# Design review: a minibinder against a Demequina nucleotidyltransferase family protein

Target sequence: MLDWDEVRARIVALGMGLDDVILMGSGPMLAHGLVDRIGDVDLVARGAAWRHAALCGSSEAGARGDQVVRLHGSVEVFSGWFGRPADEVFATASRVDGILVGSLEEVLAFKLVLGRPKDLPHIAILREAIRRSGTSFS

Starting binder sequence: MTLSERIRAENRRAVEEVAAEDGGHLSGEAFRRLFREGLEEHKEETVDDLADLALLLFVYNARPP

Here is the predicted structure of the unmutated complex.
């Protein structure tokens, strides 16, 4: 299990342009302090960053049809997200300590679609966090 | 009609109305807005009702513009 500093260090060490990499999966929850640790680093990369990742490992079709490169240190880099082109997830991204992270709505939505029992505690946390921020404008 | 069926029908109508304005496509910003609205409007919705909304939003967001 990785804390925020460990996750950031692994992303930076990849040497990809940070404007073309976005942290997805449970990563945005960690970045916003909703959880203390996560098990995997799930990234979506576009353009030259994706091509860089694809040179570092073998790409393959993931469970959702997006291309994935599985790297050391529990890092996975995707070419898209749940069948959506990479650019769609960047549209609502925010930056936390230099790292682009997906919106909490994105995280909640994909965890709901996955339907994994292990995500139920995260779903509860996300529903509450999003409701508390109901008057926010980005 | 159960409460859950009514919630899902209302969510579907809202998504489809917005998507129709953009030729059957839903932008990432519209996705975020509609998801938040669905979450806030239907406090009694189950996890499964919300998952139905999430899946619907992913489908429309994946369509070409």
């Amino acid at each position: 299990m990785l804390d925020w500093d460990e996750v950031r260090a692994r992303i930076v060490a990849l040497g990809m342009g940070l404007d073309d990499v976005i942290l997805m999966g449970s990563g945005p929850m960690l970045a916003h302090g909703l959880v203390d640790r996560i098990g995997d680093v799930d990234l979506v990369a576009r353009g030259a960053a994706w091509r860089h990742a694809a040179l570092c490992g073998s790409s393959e079709a993931g469970a959702r049809g997006d291309q994935v490169v599985r790297l050391h240190g529990s890092v996975e880099v995707f070419s898209g997200w749940f069948g959506r082109p990479a650019d769609e997830v960047f549209a609502t991204a925010s930056r936390v300590d230099g790292i682009l992270v997906g919106s909490l709505e994105e995280v909640l939505a994909f965890k709901l679609v996955l339907g994994r029992p292990k995500d139920l505690p995260h779903i509860a946390i996300l529903r509450e966090a999003i409701r508390r921020s109901g008057t926010s404008f980005s | 009609m159960t409460l859950s069926e009514r919630i899902r029908a209302e969510n579907r109508r809202a998504v489809e109305e917005v998507a129709a304005e953009d030729g059957g496509h839903l932008s990432g910003e519209a996705f975020r807005r509609l998801f938040r609205e669905g979450l806030e409007e239907h406090k009694e919705e189950t996890v499964d009702d919300l998952a139905d909304l999430a899946l619907l939003l992913f489908v429309y967001n994946a369509r070409p513009p």

The target was a nucleotidyltransferase family protein from an unclassified Demequina, possibly a single domain of it. The site was mostly helical, with a nonpolar patch formed by target L108, A109, F110, L112 and V113 beside loop residue F82. Charged target residues R84, E88, E105 and R127 lay around it. The 65-residue binder met this surface with helices 2 and 3 and the loop between them.

All structures and binding outcomes here are computed predictions, with no experimental measurements behind them.

## 1. R36V and L50M

With R36V and L50M, the binder was predicted to grip the target far worse than the starting design. On binder helix 2, R36 had formed a salt bridge with target E105 and hydrogen bonds to S133 and the I130 backbone. On helix 3, L50 had rested against target L112 and R127.

The variant could not be placed reliably on the target. Valine cannot replace arginine's polar bonds, which may explain the decline, but neither substitution was tested alone.

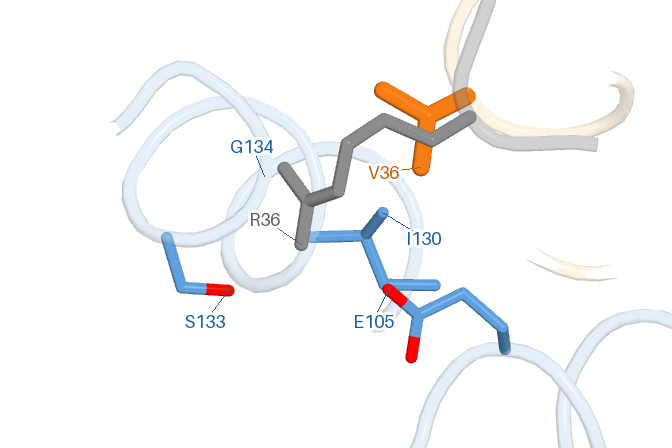
Binder substitution R36V, with the old side chain in gray, the new one in orange, and target E105, I130, S133 and G134 in blue. Each close-up shows one of several predicted models, with close polar atoms joined by dashes; the discussion ignores those that don't recur across predictions.

## 2. R32V and L55R

When R32V and L55R were tried, modelled binding rose. Binder R32, on helix 2, had contacted target T92, S103 and E105, forming a salt bridge with the last. Valine gave up that bridge and sat against T92, E105 and E106. On helix 3, L55 had packed against target V113, which arginine only grazed.

These contacts did not clearly explain the gain or show which substitution supplied it. The variant became the current lead, carrying both forward.

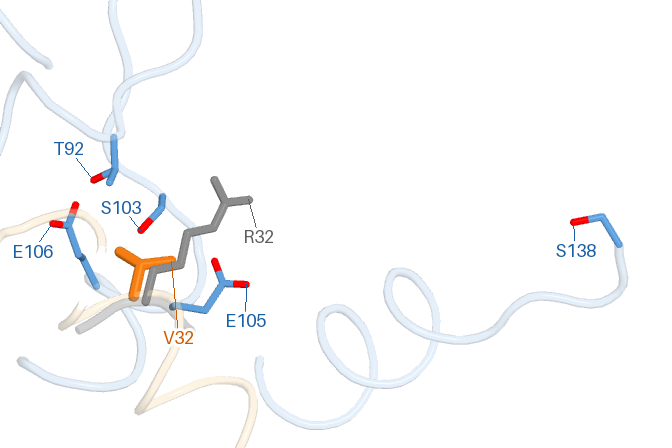
R32V shown with target T92, S103, E105 and E106.

## 3. A51R

With A51R, the binder's predicted hold on the target was essentially unchanged. Alanine at this helix 3 position lay against target L112. Arginine kept that contact and added a hydrogen bond to the L112 backbone, perhaps offset by the cost of ordering a long side chain. The current lead kept A51.

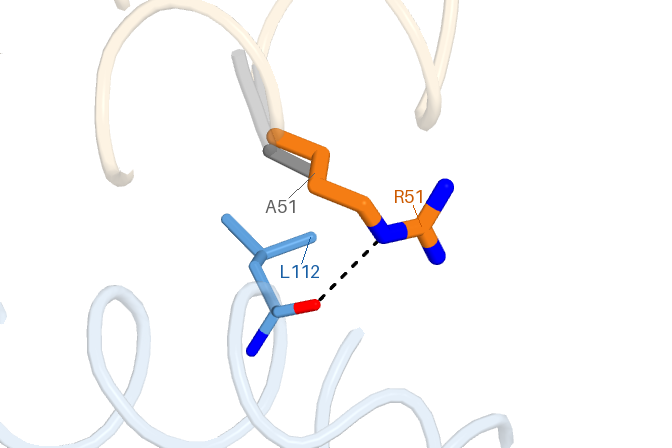
A51R shown with target L112.

## 4. F35M

With F35M, the binder ranked above the current lead in predicted binding. Binder F35, on helix 2, had covered target E105, L108, A109 and L112, and methionine retained all but L112. Its flexible, unbranched chain may have fitted the surface more comfortably than a rigid ring. F35M was carried forward.

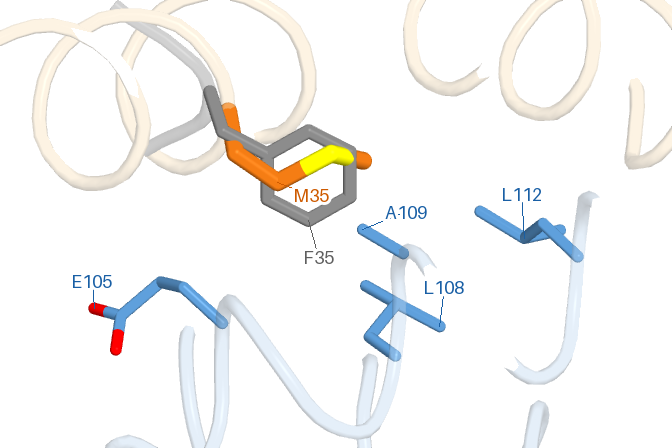
F35M shown with target E105, L108, A109 and L112.

## 5. L39S and A62S

Per the model, L39S with A62S probably did not alter affinity. Binder L39, on helix 2, had packed against target R127, I130 and R131, whereas serine only brushed them and L108. On helix 3, position 62 stayed in marginal contact with the target loop around G83.

Elsewhere, binder M35 gained contact with target L112, and binder E40 with target R131, possibly making up for the missing leucine. Neither substitution was kept.

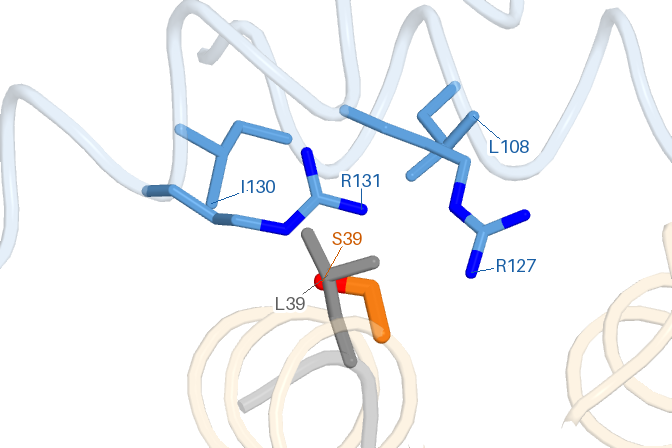
L39S shown with target L108, R127, I130 and R131.

## 6. V32T and E45W

V32T and E45W, placed in the current lead, shifted predicted binding sharply for the worse. Binder V32 had touched target T92, E105 and E106, but threonine reached only E105. In the binder loop, W45 preserved the backbone hydrogen bond to target R127. Other contacts rearranged: binder M35 lost target L108, and binder L39 left target R131 for L108.

Either a hydroxyl in place of valine's methyl or a bulky ring in the loop could have disturbed the fit. Both substitutions were dropped.

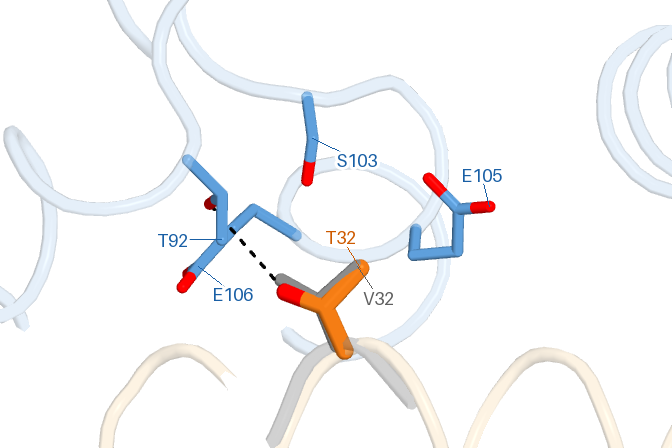
V32T shown with target T92, S103, E105 and E106.

## 7. E29Y and F58I

With E29Y and F58I, the binder was expected to grip the target about as well as the current lead. On helix 2, tyrosine kept E29's contact with target T92 and added packing against A91 and a hydrogen bond to its backbone. On helix 3, F58 had spanned target F82, R84, A109, F110 and V113, while the smaller isoleucine reached only F82 and V113. A gain at one position may have masked a loss at the other. Neither was retained.

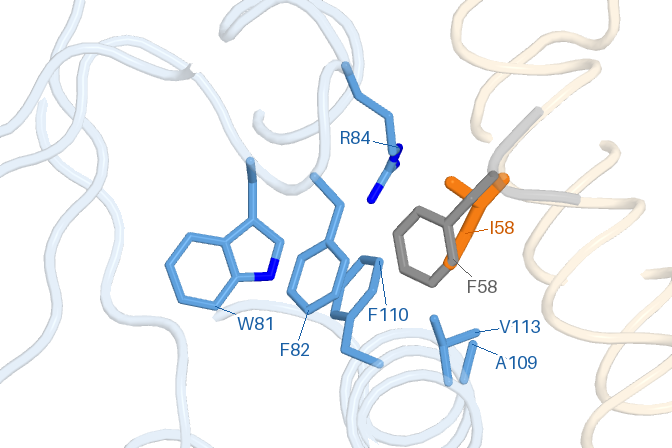
F58I shown with target W81, F82, R84, A109, F110 and V113.

## 8. L3R and P65R

When L3R and P65R were tried, computed binding held steady. Binder position 3 lay in helix 1 and position 65 at the C-terminus. Neither made a lasting target contact before or after the change, consistent with the flat result. The current lead stayed as it was.

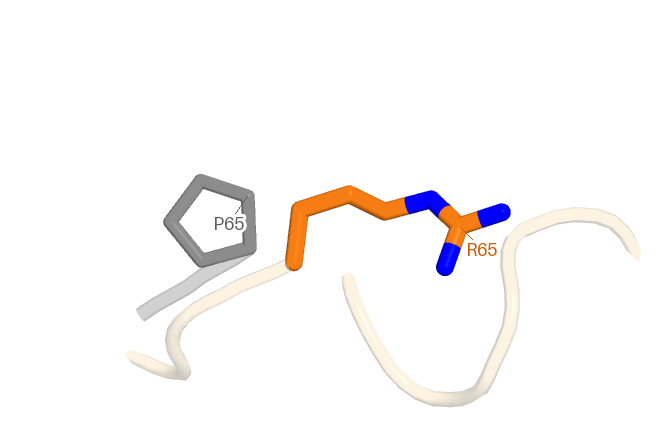
P65R, with no target residue near enough to be drawn.

## 9. A51S

With A51S, the modelled hold on the target stayed about the same. Like arginine earlier, serine remained against target L112 and donated a hydrogen bond to its backbone. Such a bond may merely replace one with water, which would fit both results. Alanine was again retained.

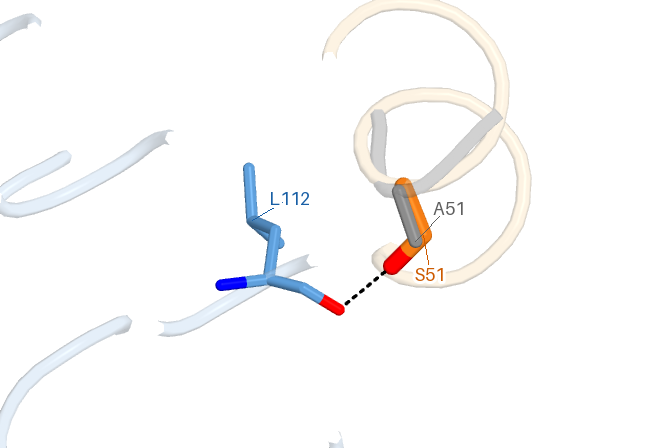
A51S shown with target L112.

## 10. F31M and M35H

With F31M and M35H, the binder ranked far below the current lead in predicted binding. Both positions sat on helix 2, where F31 had lain against target R84, E106 and A109, and M35 against E105, L108 and A109. No dependable bound arrangement emerged for the variant. Losing the aromatic ring, bringing polar histidine onto a largely nonpolar patch, or both could have been responsible. The pair was discarded.

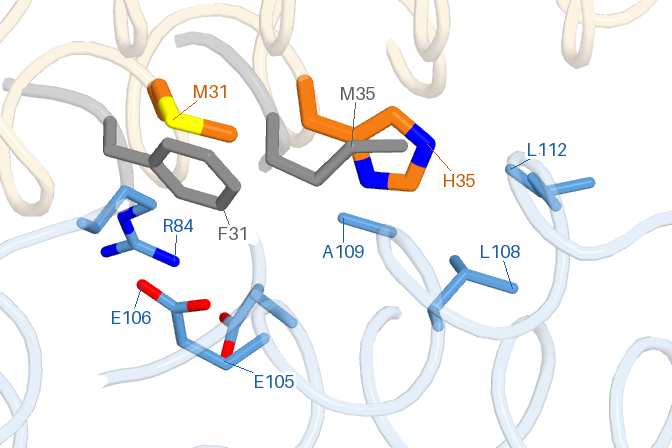
M35H and F31M shown with target R84, E105, E106, L108, A109 and L112.

## 11. V32Y

Per the model, V32Y probably lowered affinity. Tyrosine kept valine's contacts with target T92 and E105 but exchanged E106 for S103. Binder E29 also lost target T92, while binder N61 gained packing against target E88. This single substitution suggested that compact valine fitted here better than a large ring, and V32 stayed.

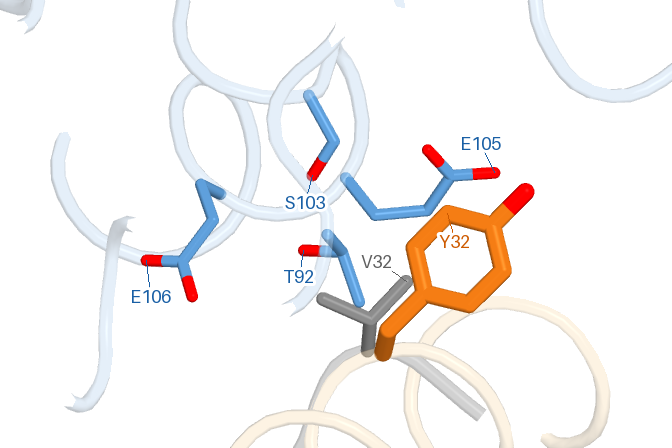
V32Y shown with target T92, S103, E105 and E106.

## 12. L39D and V47H

L39D and V47H, introduced into the current lead, shifted computed binding unfavorably. Aspartate formed salt bridges with target R127 and R131 but lost leucine's packing against I130 and R131. On helix 3, histidine pressed against target L112 and I123, which V47 had only skimmed. The backbone hydrogen bond from binder E45 to target R127 disappeared.

The new salt bridges may not have repaid the cost of stripping water from polar groups, although the two substitutions could not be separated. Neither was kept.

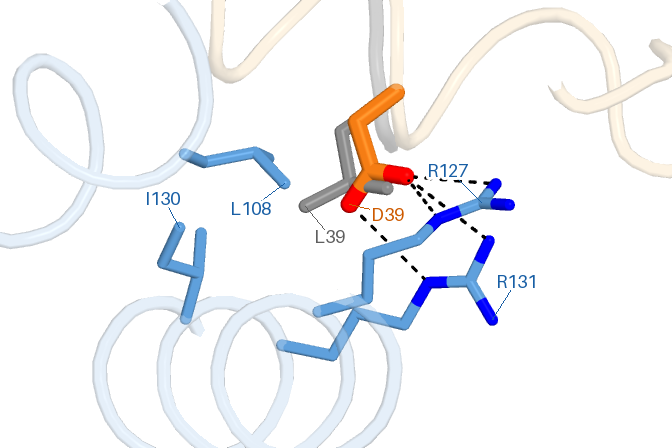
L39D shown with target L108, R127, I130 and R131.

## 13. V47I

With V47I, the binder's predicted grip was about the same. Isoleucine, like valine, made only glancing contact with target L112, L120, I123 and R127, so its extra carbon apparently added little. Binder E45 again lost its backbone bond to target R127, this time without an evident penalty. The current lead kept V47.

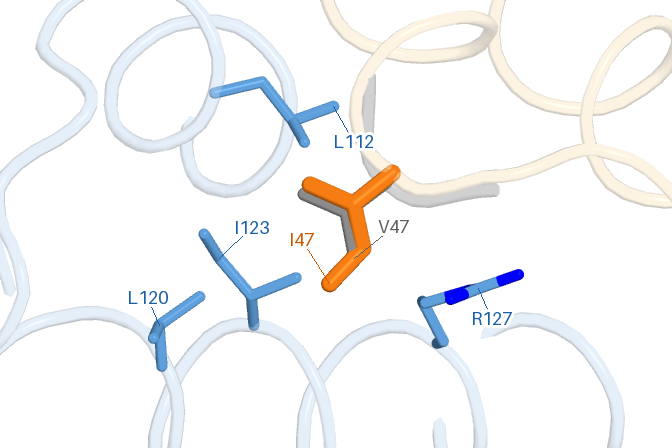
V47I shown with target L112, L120, I123 and R127.

## 14. F31D

When F31D was tried, modelled binding dropped steeply. The phenylalanine ring had packed against target R84, E106 and A109, and with aspartate the binder had no trustworthy placement. The substitution removed a broad nonpolar surface and would have put negative charge near target E106, either of which could be costly. F31 was retained.

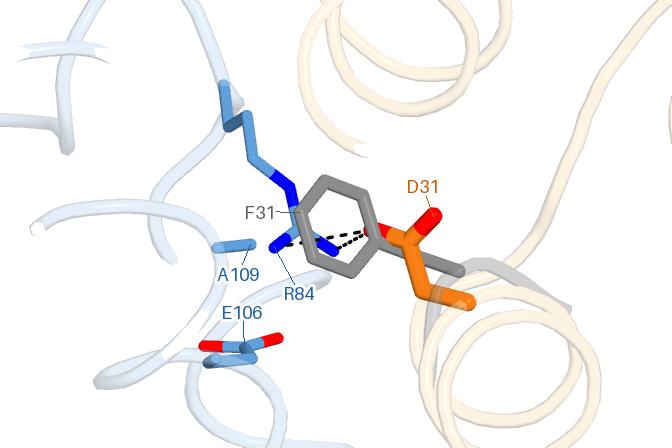
F31D shown with target R84, E106 and A109.

## 15. N61S and P65R

With N61S and P65R, the predicted hold on the target tightened. On helix 3, serine kept N61's packing against target R84 but lost the hydrogen bond to it. R65 formed a salt bridge with target E88, where proline had made no lasting contact. Binder E29 lost its contact with target T92.

Paired with L3R, P65R had produced neither this bridge nor a gain. Serine may therefore have helped the terminus reach E88, though N61S was never tested alone. Both substitutions entered the current lead.

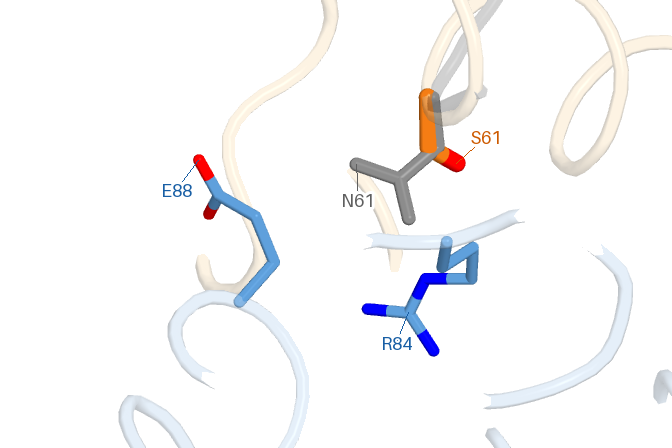
N61S shown with target R84 and E88.

## 16. E45A

With E45A, the binder ranked above the current lead in expected binding. This loop position kept its hydrogen bond to target R127, which used the binder backbone and needed no glutamate. Binder M35 gained contact with target L112, and binder L39 exchanged target R127 for L108. Alanine may have let helix 2 settle more closely onto the nonpolar patch. E45A was kept.

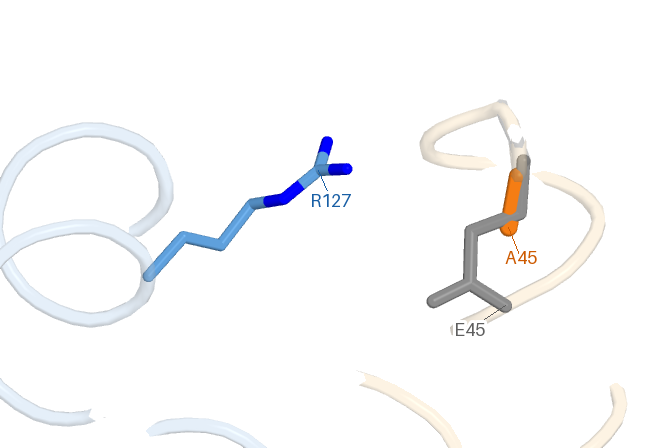
E45A shown with target R127.

## Final design

The best design overall combined R32V, F35M, E45A, L55R, N61S and P65R. Its predicted binding was far better than that of the start, and its interface was modelled with confidence.

Final binder sequence: MTLSERIRAENRRAVEEVAAEDGGHLSGEAFVRLMREGLEEHKEATVDDLADLARLLFVYSARPR

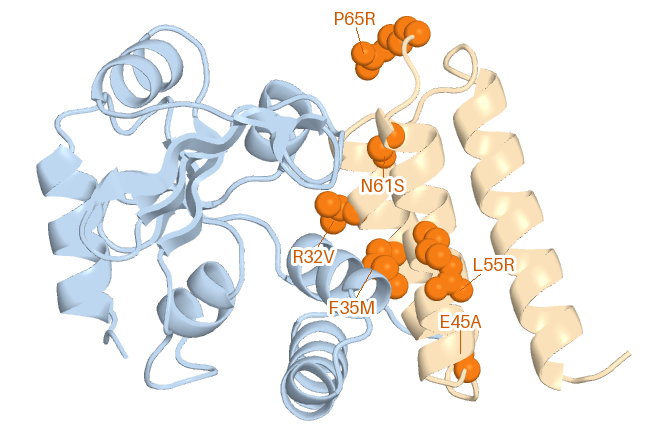
The final complex, with the target in pale blue, the binder in pale orange, and side chains that differ from the start as orange spheres.

## What this target wants from a binder

The predictions favored a nonpolar binder face over target L108, A109 and L112, with aromatic F31 and flexible M35, and compact V32 alongside. Binder L39, L50, A54 and F58 extended the packing, although variants carrying S39 or I58 held level. Around this core, the favored design used R36 to engage target E105, I130 and S133, a small residue at 45 with its backbone bonded to target R127, and S61 together with R65 near target R84 and E88.

The predictions argued against aspartate at binder position 31 and tyrosine at 32. Paired substitutions also cast suspicion, without individual proof, on losing R36, on polar residues at 32 or 35, and on bulk at 45. Extra hydrogen bonds at 51 brought no predicted gain, and the variant with salt bridges at 39 fared worse, so the models appeared to favor a well-fitted core over simply adding polar contacts.